The target is DNA polymerase III subunit beta from Azospirillaceae: MNPEQAVSKLRAHEAELHRAGVAHLFLVGDSVPAERGGGVELFLDTHDPRFSLIELADIQDRVRAILGRQSDVVTRDSLHPRLRNRIEAEALCVF

The starting binder is a nanobody, numbered sequentially along its chain: QVQLQESGGGLVQAGGSLRLSCTTSGLTSTIVLLSWFRQAPGEEREFVGAILKIRSLTDYADSVKGRFTISRDNAKNTFYLQMNSLKTEDTAVYYCAALGAGSSADDDDNYYWGQGTQVTVSS

Predicted starting complex, target first:
């Protein structure tokens, strides 16, 4: 699976992910390994002020099901400020 | 809950090296960011460096760049700070601090903190 295929699969489930609390979803650009078994790394924005570990775990489970592989999802504001801009600059916008 | 314990501090001559360890326990799978800080007597706590879960990406304060390296060993639930070419101004209590998933990195109150380990660099 390449990054463009991962984005396409996730976009097909955009409405589901919005209902789960995702406002914007991003794929970290070089996190989709060429070989099977590698992890996919993403970050998200949420509009929900009550968004918590419960919602994040649910979203991570959904992403893993959609992509059929190990995936880690974090929130944008959990990225350390010194590193956030670097990750944002390399990210692919899913929606 | 996450608990952190630093170790590996001590007395070292300028130009020497030390490796600090930050052993994590509890809900360690929720850690998305680990930072190292230091505080010298009478000074504010200073950022040293950080490692993200995402890509294991690292960044360092300018004062330590090229001399200090953060790494992790997931099998041991441990993060390391390798400190080389130590200077007397590196003398401080060193702390590790972890951020869990779903929390903002911008608020120090969201971090779990260790108790610190003393590093003393003599001339």

All structures and effects described here come from computation, and none has been measured in the laboratory.

## Replacements in CDR2 and CDR3

We begin with I54N, R55K and L99R together, and predicted affinity falls sharply. In the starting binder, CDR2's Ile54 rests against target Val28, Glu41 and Val74, Arg55 forms salt bridges with target Asp30 and Glu41, and CDR3's Leu99 touches target Ser78. The variant cannot be placed reliably, so we cannot tell which replacement matters. The starting design remains our best so far, the incumbent.

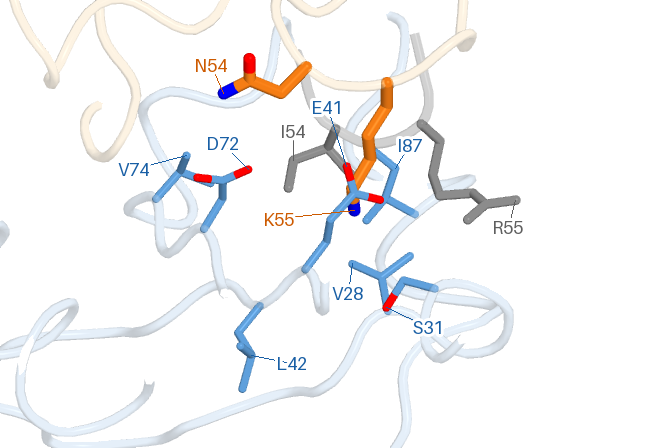
R55K and I54N are overlaid on the earlier pose near target Val28, Glu41 and Val74, with old side chains gray, new ones orange and target residues blue. Here and below, any dashes link polar atoms that lie close in one sampled model; some don't hold up in repeat predictions, and the text doesn't count them.

## Tyrosine at 54

With I54Y alone, predicted binding is greatly reduced, and the variant is dropped. Isoleucine offers a compact, nonpolar surface to the target's strand residues Val28 and Val74. Tyrosine may be too bulky here, though the model finds no dependable arrangement in which to check.

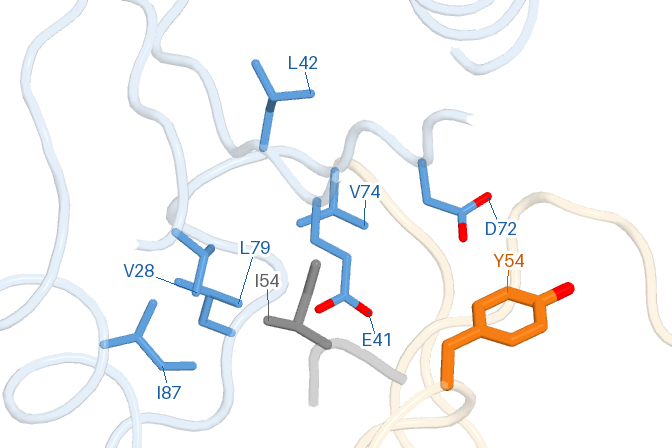
I54Y is overlaid on the earlier pose beside target Val28, Glu41 and Val74.

## Histidine at 54

I54H is predicted to be very harmful, and Ile54 stays. Again there is no trustworthy pose. Two rings of different size and polarity give the same result, which suggests that the patch around the target's valines prefers an aliphatic side chain.

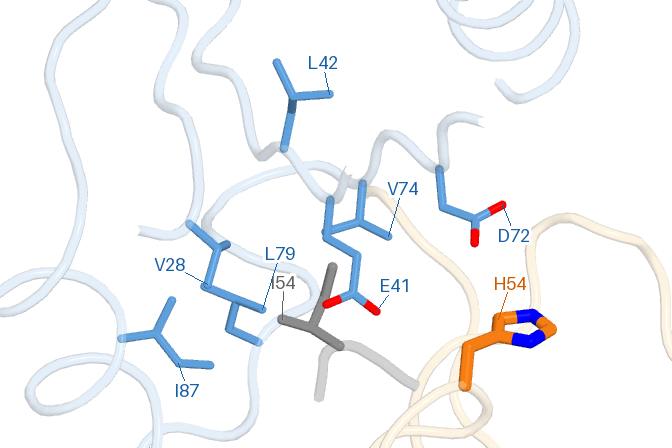
I54H is overlaid on the earlier pose near target Val28, Val74 and Leu79.

## Alanine at 102

Next comes G102A in CDR3, and predicted affinity increases. The glycine only grazes target Leu56, whereas alanine settles against target Ser52. The added methyl group probably fills a little space and may steady the loop. Although binder Arg55 loses its salt bridge to target Asp30, this variant becomes the incumbent.

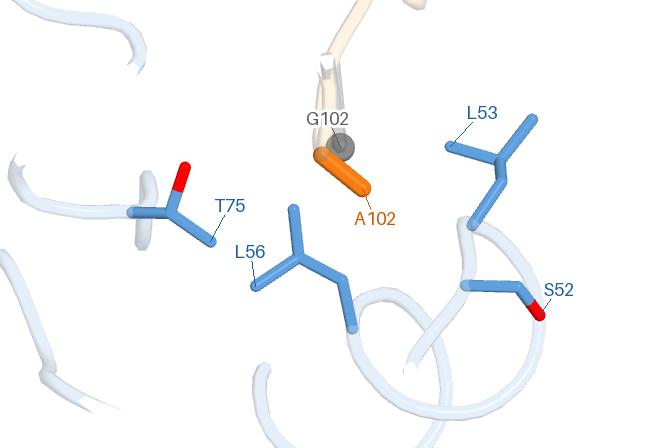
G102A is shown with target Ser52, Leu53, Leu56 and Thr75.

## One replacement in each CDR

Together, L33S, I54L and S103L are expected to hurt. Ser33 gives up the leucine's contact with target His80. Leu54 keeps target Val28 and reaches Ile87, but leaves Glu41 and Val74. Leu103, like the serine before it, only skims the target. The lost packing may explain the decline, but we cannot assign it to one replacement, and none is kept.

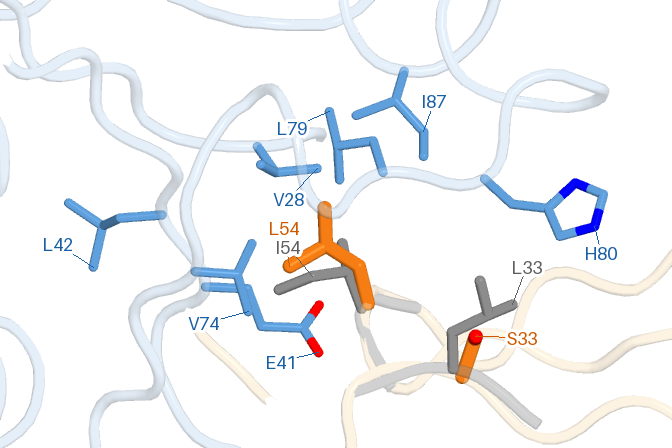
I54L and L33S are shown with target Val28, Val74, His80 and Ile87.

## Threonine at 52

For L52T, predicted affinity decreases steeply. The binder's Leu52 lies across Leu79, His80 and Leu83 of a target loop, while threonine retains only Leu83. A shorter, more polar side chain seems to cover this largely hydrophobic surface poorly. Binder Ala102 also loses its contact with target Ser52. Leucine stays.

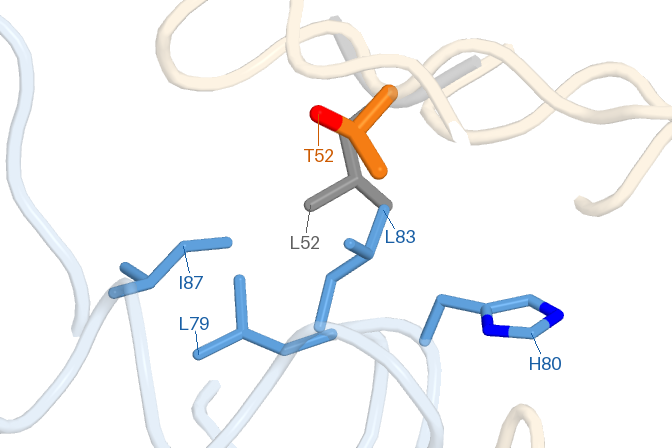
L52T is shown against target Leu79, His80 and Leu83.

## Serine at 30

T30S, in CDR1, reduces predicted binding and is set aside. Both side chains touch Leu53 on a target helix, and binder Arg55 even recovers its salt bridge to target Asp30. The contacts therefore do not explain the loss, though threonine's extra methyl group may suit the leucine better.

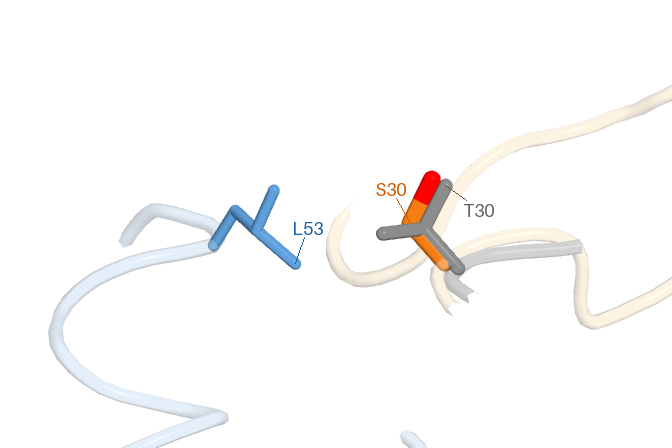
T30S is shown beside target Leu53.

## Serine at 30, asparagine at 104

Pair T30S with S104N, and predicted affinity falls far below the incumbent's. Ser30 still meets target Leu53, but Asn104 only brushes target Asp77, where serine sat snugly. Binder Ala50 and Leu52 also lose contact with target His80 and Leu79, respectively. Since T30S alone costs less, asparagine appears to add to the harm in this setting. We keep neither.

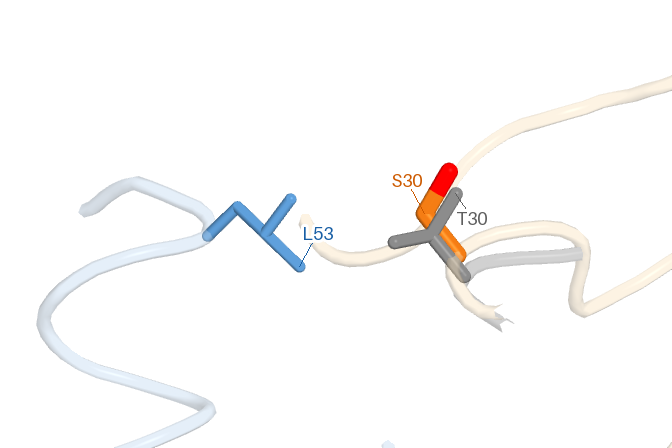
T30S, from the paired variant, is shown with target Leu53.

## Lysine at 104

S104K is predicted to be harmful, so serine remains. Lysine beside target Asp77 sounds attractive, but it touches the aspartate without forming a salt bridge. Meanwhile binder Phe47, Ala50 and Leu52 all lose their packing against target His80. New contacts with target Arg86 and Ile87 apparently do not compensate.

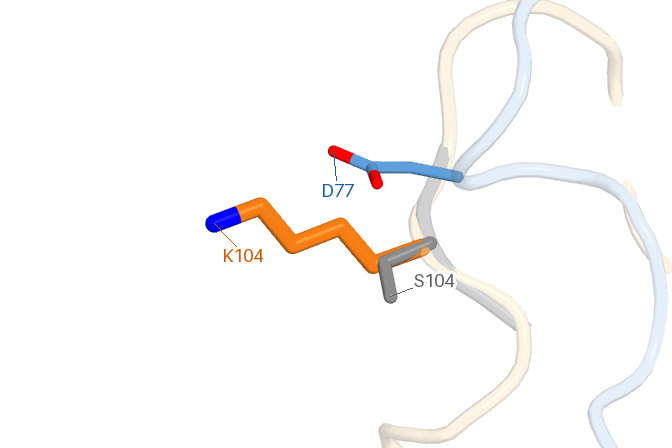
S104K is shown next to target Asp77.

## Glutamine at 50, glutamate at 108

With A50Q and D108E, predicted binding is improved. In CDR2, Ala50 simply rests against target His80, while glutamine adds a hydrogen bond to it. Binder Phe47 and Leu52 lose that histidine, but Ile54 gains target Leu79 and Ile87. Neither acidic residue at 108 engages the target steadily. The hydrogen bond is thus the likelier cause, though this variant does not isolate it. Both replacements enter the incumbent.

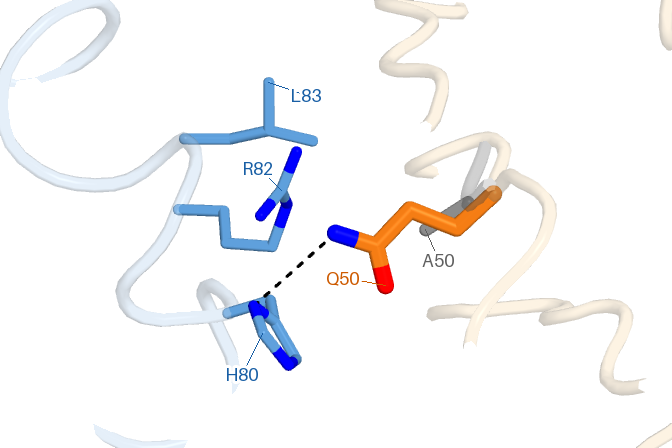
A50Q is shown with target His80, Arg82 and Leu83.

## Positions 32, 50 and 104

V32A, Q50A and S104N leave predicted binding essentially unchanged. Ala32 keeps the valine's contact with target Val74, and Asn104 now sits closer to target Asp77 than serine does. Ala50 forfeits the hydrogen bond to target His80, but binder Phe47 and Leu52 return to that ring, and Ala101 reaches target Val74. Gains and losses may cancel, and the incumbent stands.

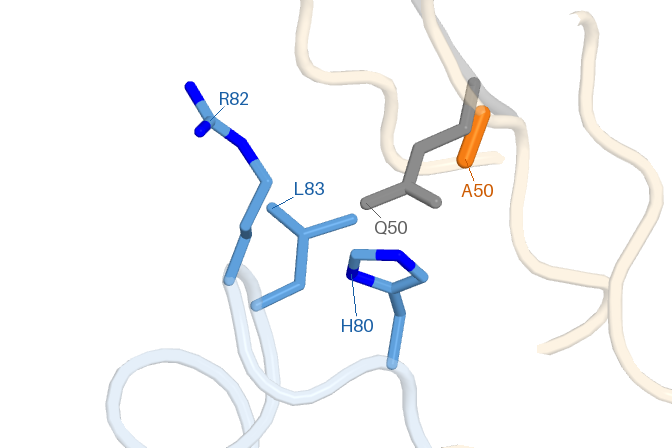
Q50A, from the triple variant, is shown near target His80, Arg82 and Leu83.

## Alanine at 50, threonine at 100

Predicted affinity decreases when Q50A is combined with G100T. The hydrogen bond to target His80 disappears, and Thr100, replacing a glycine with no stable contact, makes only a glancing approach to target Leu53. CDR2 also loses some packing against target Leu79 and Ile87. Little seems to offset these losses, and neither replacement is retained from this variant.

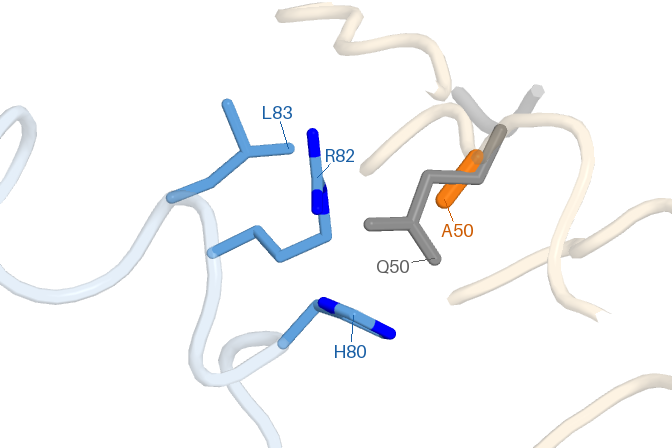
Q50A, from the double variant, is shown near target His80, Arg82 and Leu83.

## Valine at 101, tyrosine at 104

The CDR3 pair A101V and S104Y is expected to hurt badly. Yet both residues make closer contact than their predecessors, valine with target Leu53 and Leu56 and tyrosine with target Asp77. Elsewhere, binder Ile54 loses target Leu79, and binder Leu99 loses target Ser78. The added bulk may disturb the loop's seating, but the contacts hardly account for so large a drop. The pair is discarded.

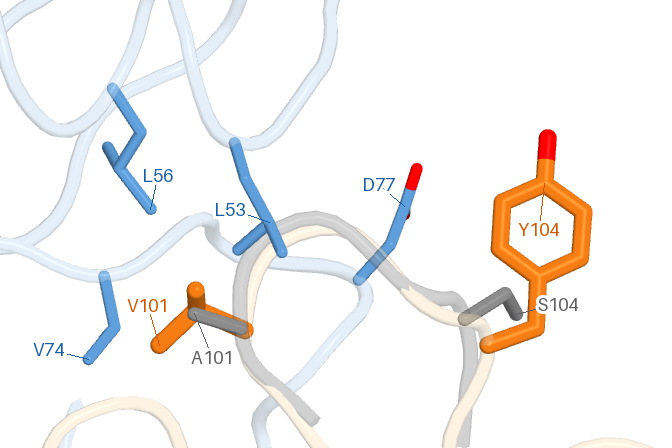
A101V and S104Y are shown with target Leu53, Leu56 and Asp77.

## Phenylalanine at 52, isoleucine at 103

Under L52F and S103I, predicted affinity falls a long way. The whole binder shifts. Leu52 lies against target Leu79, Leu83 and Ile87, but phenylalanine keeps only Leu79 and moves onto Val28, Glu41, Asp72 and Val74. Ile103 gains a backbone hydrogen bond to target Ser78, while CDR1 loses its contacts with target Leu53, Val74 and His80. The ring may not fit the original seat, although isoleucine could contribute. We keep the incumbent.

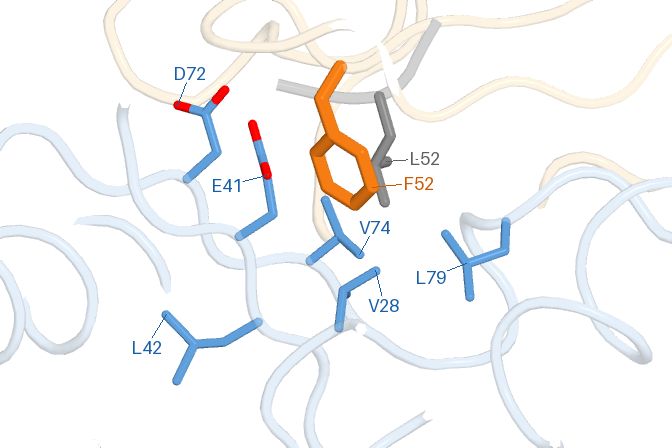
L52F is shown with the old binder overlaid on the new pose, near target Val28, Val74 and Leu79.

## Leucine at 106, histidine at 111

D106L with Y111H greatly reduces predicted binding. In the incumbent, Asp106 lies loosely by target Pro81 and Arg84, and Tyr111 grazes target His80. Removing a negative charge near the arginine could matter, as could a change in CDR3 shape, but no convincing pose emerges to decide the question. Both original residues stay.

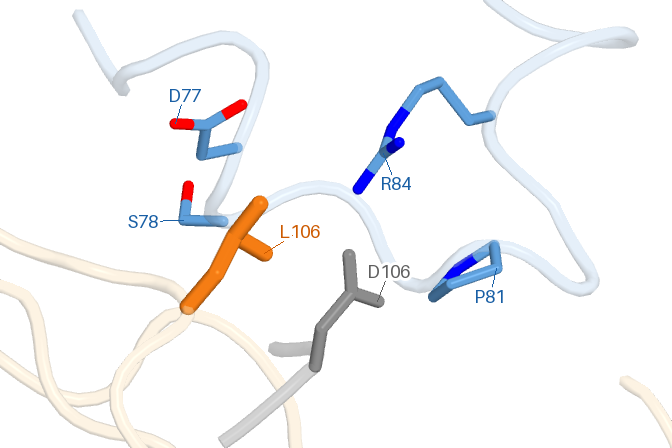
D106L is overlaid on the earlier pose near target Pro81 and Arg84.

## Positions 32, 33 and 100

For V32A, L33N and G100T, predicted affinity rises. The CDR1 residues loosen their contacts, Ala32 with target Val74 and Asn33 with target His80. Thr100 now rests on target Leu53, and binder Ala101 meets target Val74 and forms backbone hydrogen bonds with Thr75. Perhaps the trimmed CDR1 lets CDR3 settle against this strand, outweighing some lost CDR2 packing. The credit belongs to the combination, which becomes the incumbent.

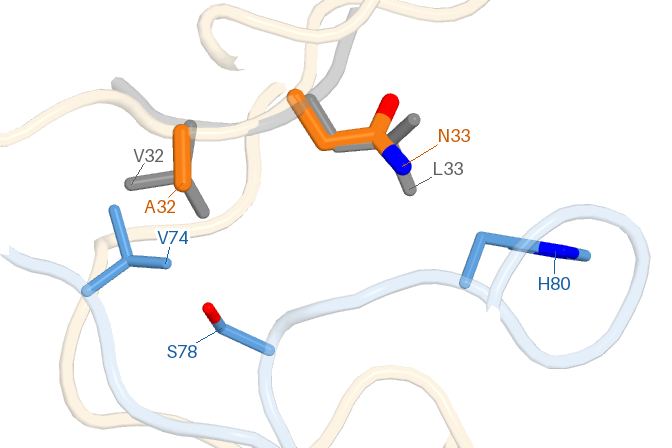
V32A and L33N are shown with target Val74, Ser78 and His80.

## Positions 50, 100 and 102

Q50A, T100G and A102G together are predicted to be very harmful. Ala50 touches target His80 without a hydrogen bond. The glycines give up Thr100's packing on target Leu53 and Ala102's on target Ser52 and Leu53, and probably make CDR3 floppier. The individual costs cannot be separated, and the incumbent is retained.

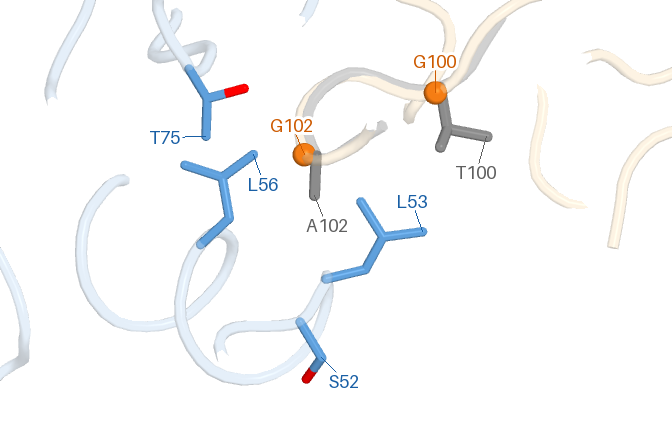
A102G and T100G are shown with target Ser52, Leu53, Leu56 and Thr75.

## Valine at 102

A102V leaves predicted affinity about where it was. Valine keeps alanine's contacts with target Ser52 and Leu53 and adds Phe51, Leu56 and Thr75. However, binder Lys53 loses its salt bridge to target Asp72, and binder Ile54 trades target Val28 for Leu79. The local gain may be paid for in CDR2, so alanine stays.

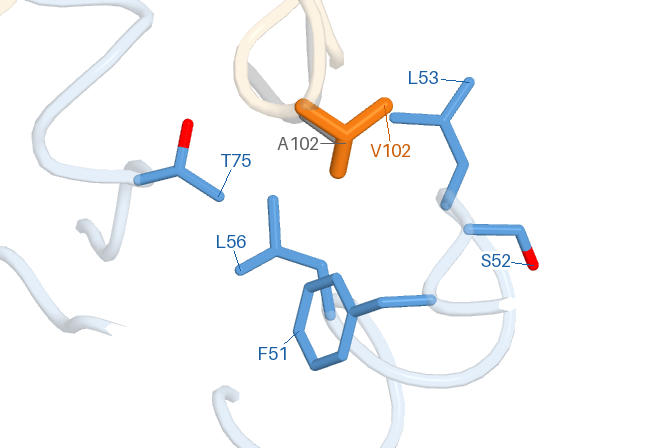
A102V is shown among target Phe51, Ser52, Leu53, Leu56 and Thr75.

## The design and its target

The best design overall carries V32A, L33N, A50Q, G100T, G102A and D108E. Its interface is modelled with confidence, and its predicted binding is greatly improved over the start.

Its sequence is: QVQLQESGGGLVQAGGSLRLSCTTSGLTSTIANLSWFRQAPGEEREFVGQILKIRSLTDYADSVKGRFTISRDNAKNTFYLQMNSLKTEDTAVYYCAALTAASSADDEDNYYWGQGTQVTVSS

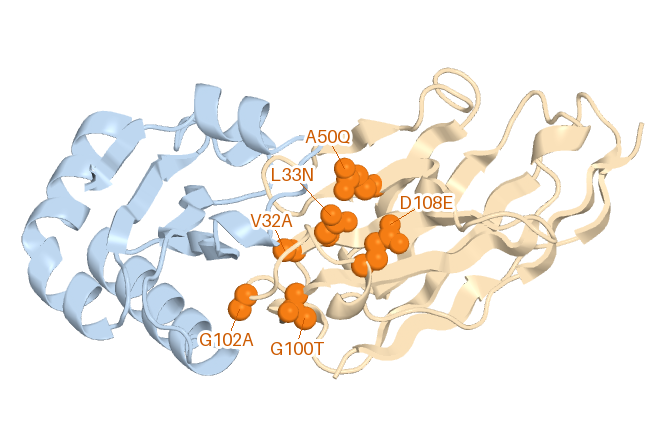
The final complex shows the target in pale blue and the binder in pale orange, with side chains that differ from the start as orange spheres.

So what does this target want? In CDR2, the predictions favor medium-sized aliphatic side chains: Ile54 against target Val28, Val74 and Ile87, and Leu52 against target Leu83. They also favor Gln50 hydrogen-bonding to target His80, although one combination does as well without it.

Around this core, the model pairs binder Lys53 with target Asp72, Arg55 with Glu90, Asp59 with Arg82, and Asp106 with Arg84. None of these charges is tested on its own.

Along the target's Ser52 and Leu53, the predictions favor modest side chains: threonine at binder position 30, alanine or valine at 102, and threonine at 100 when accompanied by Ala32 and Asn33. In that setting, binder Ala101, Ser103 and Ala105 make backbone hydrogen bonds with target Thr75, Ser78 and Asp77, respectively.

Finally, the predictions argue against rings at binder position 54, threonine and possibly phenylalanine at 52, serine at 30 and glycine at 102. No larger residue tried at 104 appears in an improved variant. Extra bulk that wins a local contact often comes with lost contacts elsewhere, so judge each replacement by the whole interface.